User: The target is an isochorismatase-like domain-containing protein from Mycobacteriales.

Its sequence: MTEYIYDPCGVVEVEALPMAPRVSSLLGLRLGVLSNTKWNAAKLLRATVRELADQGHTFASVTYYDKHHFSSDANAELISQIAAENDVGLTAIGDCGSCCSACVNDAVRLEEAGLPTVVIVTTEFEQEARLQRESRGMAGLEPAVATHPISSLTLEQLDGRAAEIAPQALRIWC

The starting minibinder, 63 residues long: NYEELEKFLDLVVEEGAGMSEKEFKKWFKKQLDKQIKDKEYRKVMKANPDDYWEEVLEYKKAQ

What is the site like?

Advisor: It is mostly loops, carrying the target's Lys38, Trp39, His69, Phe70 and Ser151, along with Lys43 and Arg46 on a helix and Tyr64 to Asp66 on a strand. All structures and binding changes here are computed predictions, not measurements.

User: What does arginine in place of the binder's Lys7 do?

Advisor: Predicted binding is essentially unchanged. The swap keeps a positive charge on helix 1, and neither version can be placed reliably on the target. The starting design remains the incumbent, the best so far, on which each mutant is built.

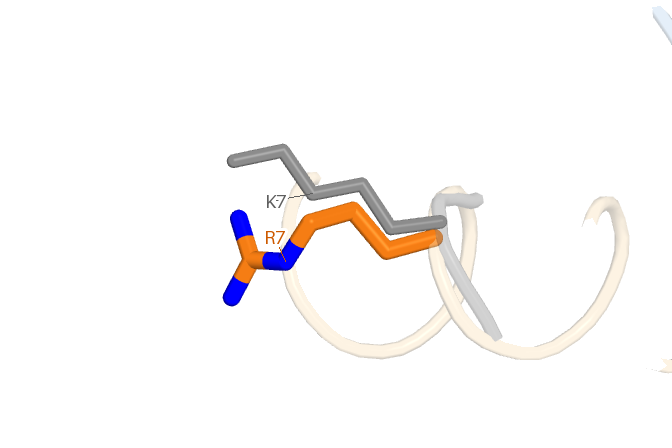
Arginine (orange) in place of Lys7 (gray), with no target residue, otherwise blue, near enough to draw. Throughout, dashed lines are the polar contacts of just the one model drawn; the text goes by what most predictions agree on, which may be fewer bonds.

User: And histidine in place of Asn48, with glutamine in place of Glu55?

Advisor: The calculation is about neutral. These loop and helix 4 mutations leave the binder's placement uncertain, and neither is kept.

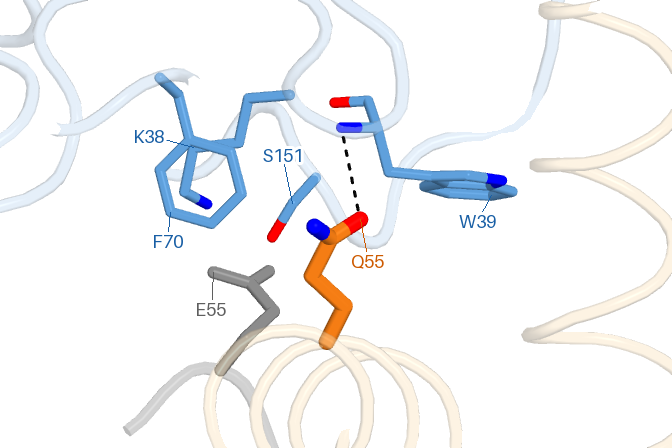
Glutamine in place of Glu55, with target Lys38, Trp39, Phe70 and Ser151.

User: What about tyrosine in place of Val12?

Advisor: This mutant is predicted to bind better and becomes the incumbent. The binder now takes a definite position, with Tyr12 on helix 1 just grazing the target's Trp39. So light a contact hardly explains the gain.

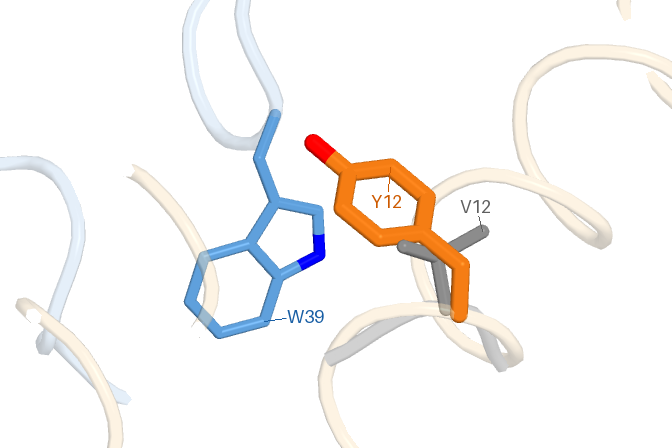
Tyrosine in place of Val12, with target Trp39.

User: Tyrosine in place of Asp10, plus methionine in place of Val13?

Advisor: Predicted binding is greatly reduced. On helix 1, Asp10 hydrogen-bonds to the target's Trp39 and forms a salt bridge with its Lys43, while Val13 rests against that tryptophan. The mutant has no dependable placement; the lost charge, the added bulk or both could be responsible.

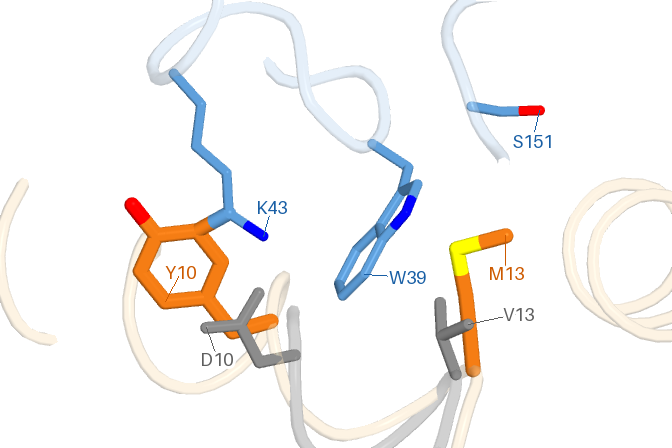
Tyrosine in place of Asp10 and methionine in place of Val13, with target Trp39, Lys43 and Ser151.

User: Tyrosine in place of Val13, with valine in place of Asn48?

Advisor: The calculation strongly disfavors the pair. In the incumbent, Val13 meets the target's Trp39, and the loop residue Asn48 lies against the target's His69. With both replaced, no clear binding mode emerges, and their effects cannot be separated.

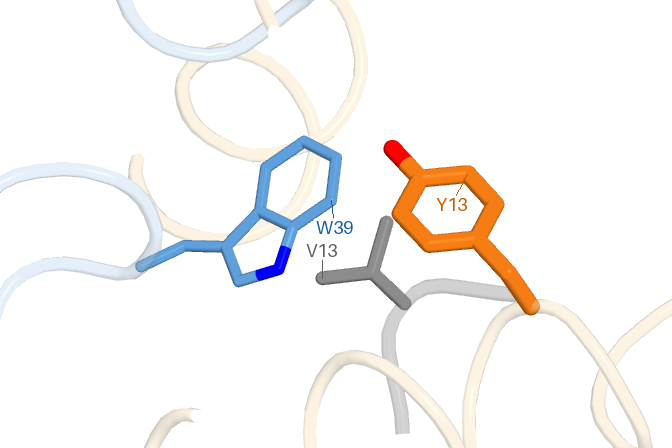
Tyrosine in place of Val13, overlaid on the incumbent's pose, with target Trp39.

User: What about tryptophan in place of Val13, alone?

Advisor: It is predicted to bind far worse, and its position becomes uncertain. A large double ring probably cannot fit where compact valine meets the target's Trp39.

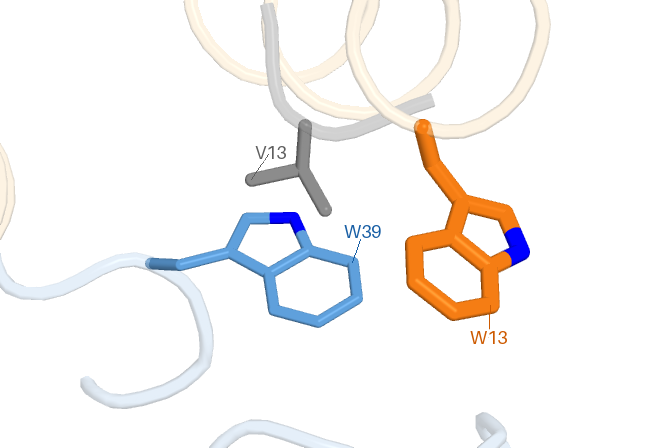
Tryptophan in place of Val13, overlaid on the incumbent's pose, with target Trp39.

User: Lysine in place of Glu55, and leucine in place of Tyr59?

Advisor: That is computed to be very unfavorable. On helix 4, Glu55 forms a salt bridge with the target's Lys38 and a hydrogen bond to its Ser151, while Tyr59 leans on the target's Trp39. The mutant fails to settle convincingly, perhaps through repulsion between lysines, perhaps through lost aromatic packing.

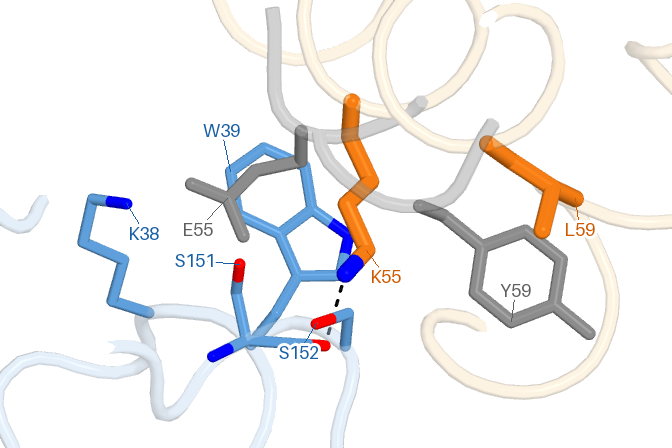
Lysine in place of Glu55 and leucine in place of Tyr59, with target Lys38, Trp39, Ser151 and Ser152.

User: Alanine in place of Val13?

Advisor: Predicted binding is sharply reduced, with no trustworthy placement. Alanine suits a helix but is probably too short to pack against the target's Trp39. Since tryptophan also fares badly, this position seems to need something near valine's size.

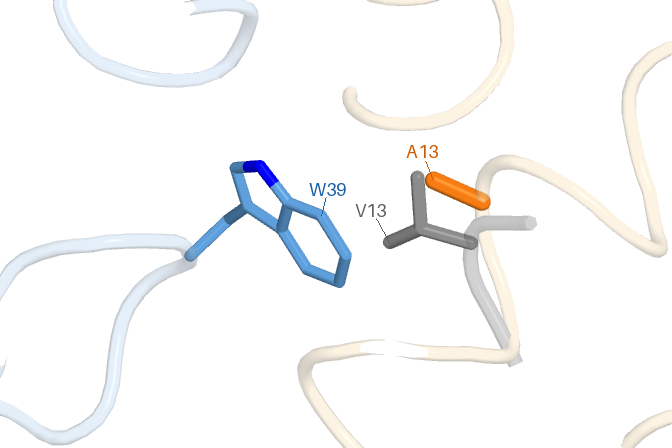
Alanine in place of Val13, with target Trp39.

User: Glutamine in place of Glu6?

Advisor: The mutant is predicted to bind worse. Glu6, on helix 1, lies against the target's Lys43 and forms a salt bridge with its Arg46. Glutamine is similar in shape but neutral, and the pose becomes doubtful, suggesting that the charge matters.

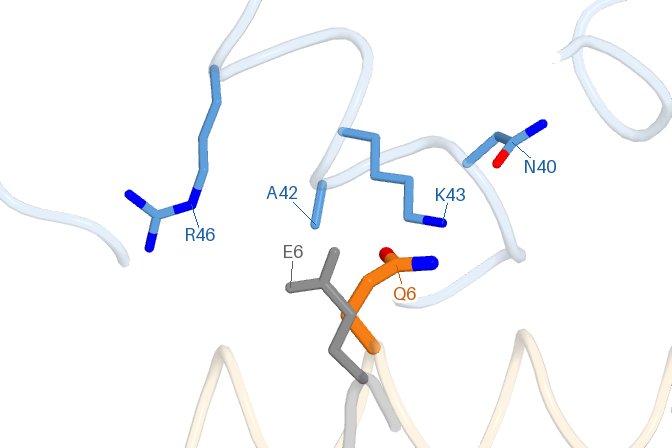
Glutamine in place of Glu6, with target Asn40, Ala42, Lys43 and Arg46.

User: Tyrosine in place of Asp10, now with threonine in place of Asn48?

Advisor: This pair is heavily disfavored by the calculation. It replaces side chains that meet the target's Trp39, Lys43 and His69, and leaves the docking unresolved. Both mutants carrying Tyr10 fare badly, which casts suspicion on it without isolating it.

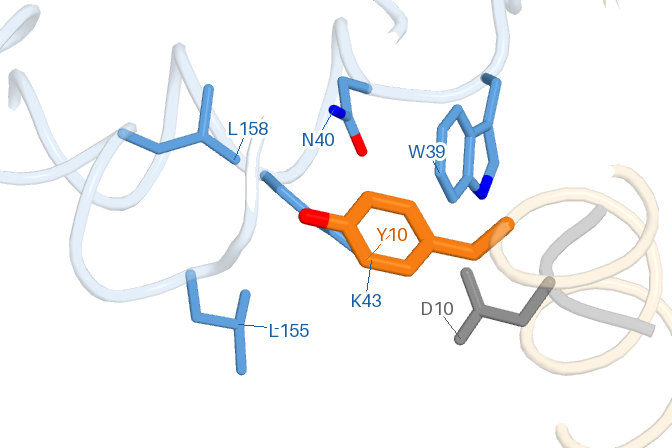
Tyrosine in place of Asp10, overlaid on the incumbent's pose, with target residues including Trp39, Asn40 and Lys43.

User: Phenylalanine in place of Tyr2, and arginine in place of Leu5?

Advisor: Predicted binding is greatly improved, and both helix 1 mutations join Tyr12 in the incumbent. Tyr2 touches the target's Ala42, whereas Phe2, lacking the hydroxyl, also nestles against its Ser35, Tyr64, Tyr65 and Asp66. Leu5 only brushes the target's Thr37, whereas positively charged Arg5 forms a salt bridge with its Asp66. Nearby, the binder's Glu3 gains a salt bridge to the target's Arg46. Better packing and charge pairing may both contribute.

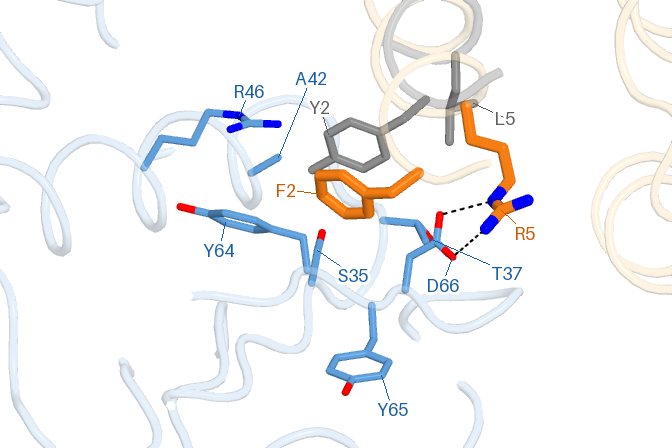
Phenylalanine in place of Tyr2 and arginine in place of Leu5, with target residues including Ala42, Tyr64, Tyr65 and Asp66.

User: Lysine in place of Glu3, with leucine in place of Asn48?

Advisor: This one is predicted to bind much worse. Glu3's salt bridge to the target's Arg46 gives way to a faint contact between like charges, while Leu48 still meets the target's His69. The binder's Asp10 also loses its salt bridge. Charge reversal is a plausible cause, though leucine may share the blame.

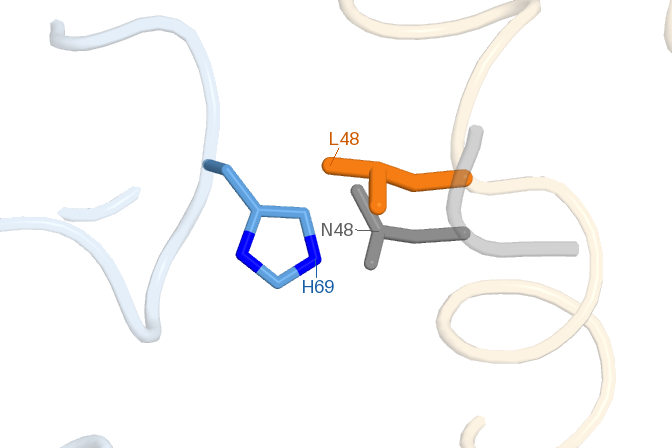
Leucine in place of Asn48, with target His69.

User: Asparagine in place of Asp10, and glutamine in place of Glu55?

Advisor: The calculation favors this mutant, making it the incumbent. Both acids become neutral amides and give up their salt bridges. Asn10 lies against the target's Lys43 and makes a backbone hydrogen bond to it; Gln55 hydrogen-bonds to the target's Lys38 and packs against that lysine and Trp39. The binder's Tyr12 and Glu14 also settle onto the tryptophan, which may outweigh the lost charge pairs, including that of Glu3.

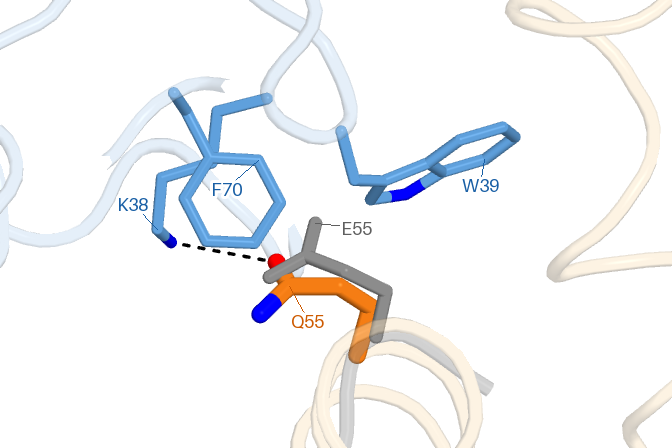
Glutamine in place of Glu55, with target Lys38, Trp39 and Phe70.

User: Glutamate in place of Asn10, plus tryptophan in place of Tyr41?

Advisor: Together they are computed to be highly unfavorable. Tyr41, on helix 3, hydrogen-bonds to the side chain and backbone of the target's Asp66. Tryptophan still packs there but has no hydroxyl and loses those bonds. Glu10 likewise touches the target's Lys43 without the former hydrogen bond. Either loss could matter.

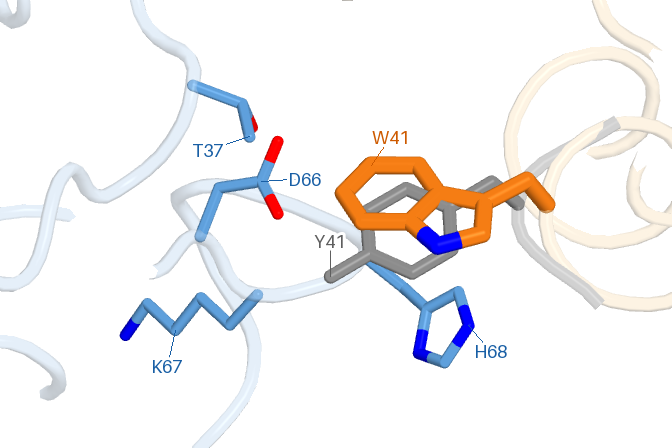
Tryptophan in place of Tyr41, with target Thr37, Asp66, Lys67 and His68.

User: Threonine in place of Phe2, and asparagine in place of Tyr52?

Advisor: Predicted binding is severely reduced. Phe2 covers the target's strand, and Tyr52, on helix 4, rests on the target's His69 and Phe70. Smaller polar side chains presumably cannot replace that ring packing, and the binder loses its defined position.

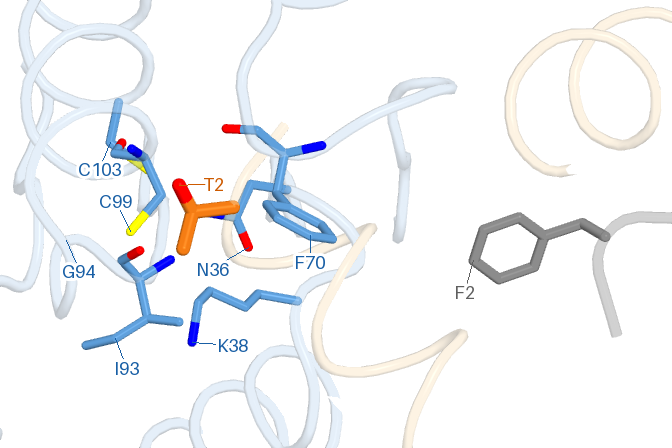
Threonine in place of Phe2, overlaid on the incumbent's pose, with target residues including Asn36, Lys38 and Phe70.

User: What about glutamate in place of Gln55?

Advisor: The reversal is predicted to bind worse. Glutamate regains the salt bridge with the target's Lys38 and touches its Phe70, but leaves its Trp39. This isolates a benefit of glutamine in this design, possibly from combining a hydrogen bond with tryptophan packing.

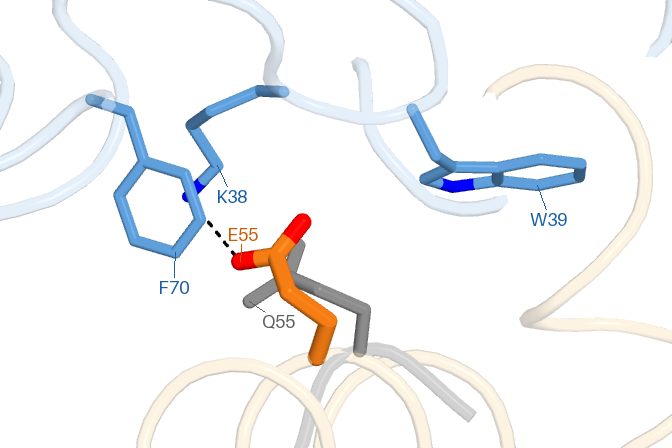
Glutamate in place of Gln55, with target Lys38, Trp39 and Phe70.

User: Serine in place of Glu58?

Advisor: It is strongly disfavored by the calculation. Serine keeps this helix 4 position's hydrogen bond to the target's Ser151 but loses the salt bridge with its Lys38. The binder's Gln55 also stops hydrogen-bonding to that lysine, so Glu58 may help hold it in position.

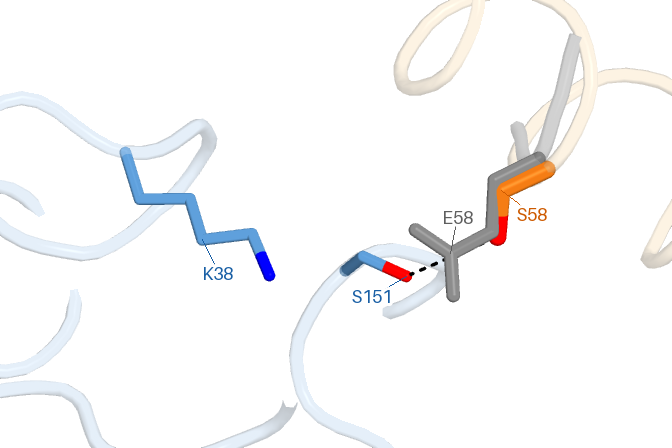
Serine in place of Glu58, with target Lys38 and Ser151.

User: Which design comes out best overall?

Advisor: The incumbent carrying Phe2, Arg5, Asn10, Tyr12 and Gln55, which is predicted to bind far better than the start.

Its sequence: NFEEREKFLNLYVEEGAGMSEKEFKKWFKKQLDKQIKDKEYRKVMKANPDDYWEQVLEYKKAQ

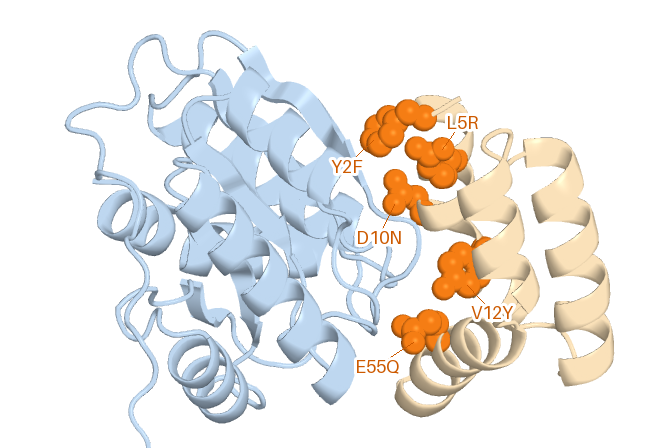
The whole final complex, target pale blue and binder pale orange, with side chains that differ from the start as orange spheres.

User: So what does this target want from a binder?

Advisor: The predictions favor surrounding the target's Trp39 with an aromatic Tyr12, a compact Val13 and a neutral Gln55. They also favor complementary charges: binder Arg5 against target Asp66, binder Glu6 against target Arg46, and binder Glu58 against target Lys38. Yet a salt bridge is not always preferred, since an amide beats an acid at position 55.

The favored design also has an amide at position 10, rings at positions 2 and 52 for packing, and a hydrogen-bonding tyrosine at 41, although these, like Arg5, are tested only in paired mutations.

The predictions argue against making position 13 much larger or smaller and against removing the acids at 6 and 58. Less certainly, they discourage tyrosine at 10 and lysine at 3 or 55, where it would face the target's own positive charges.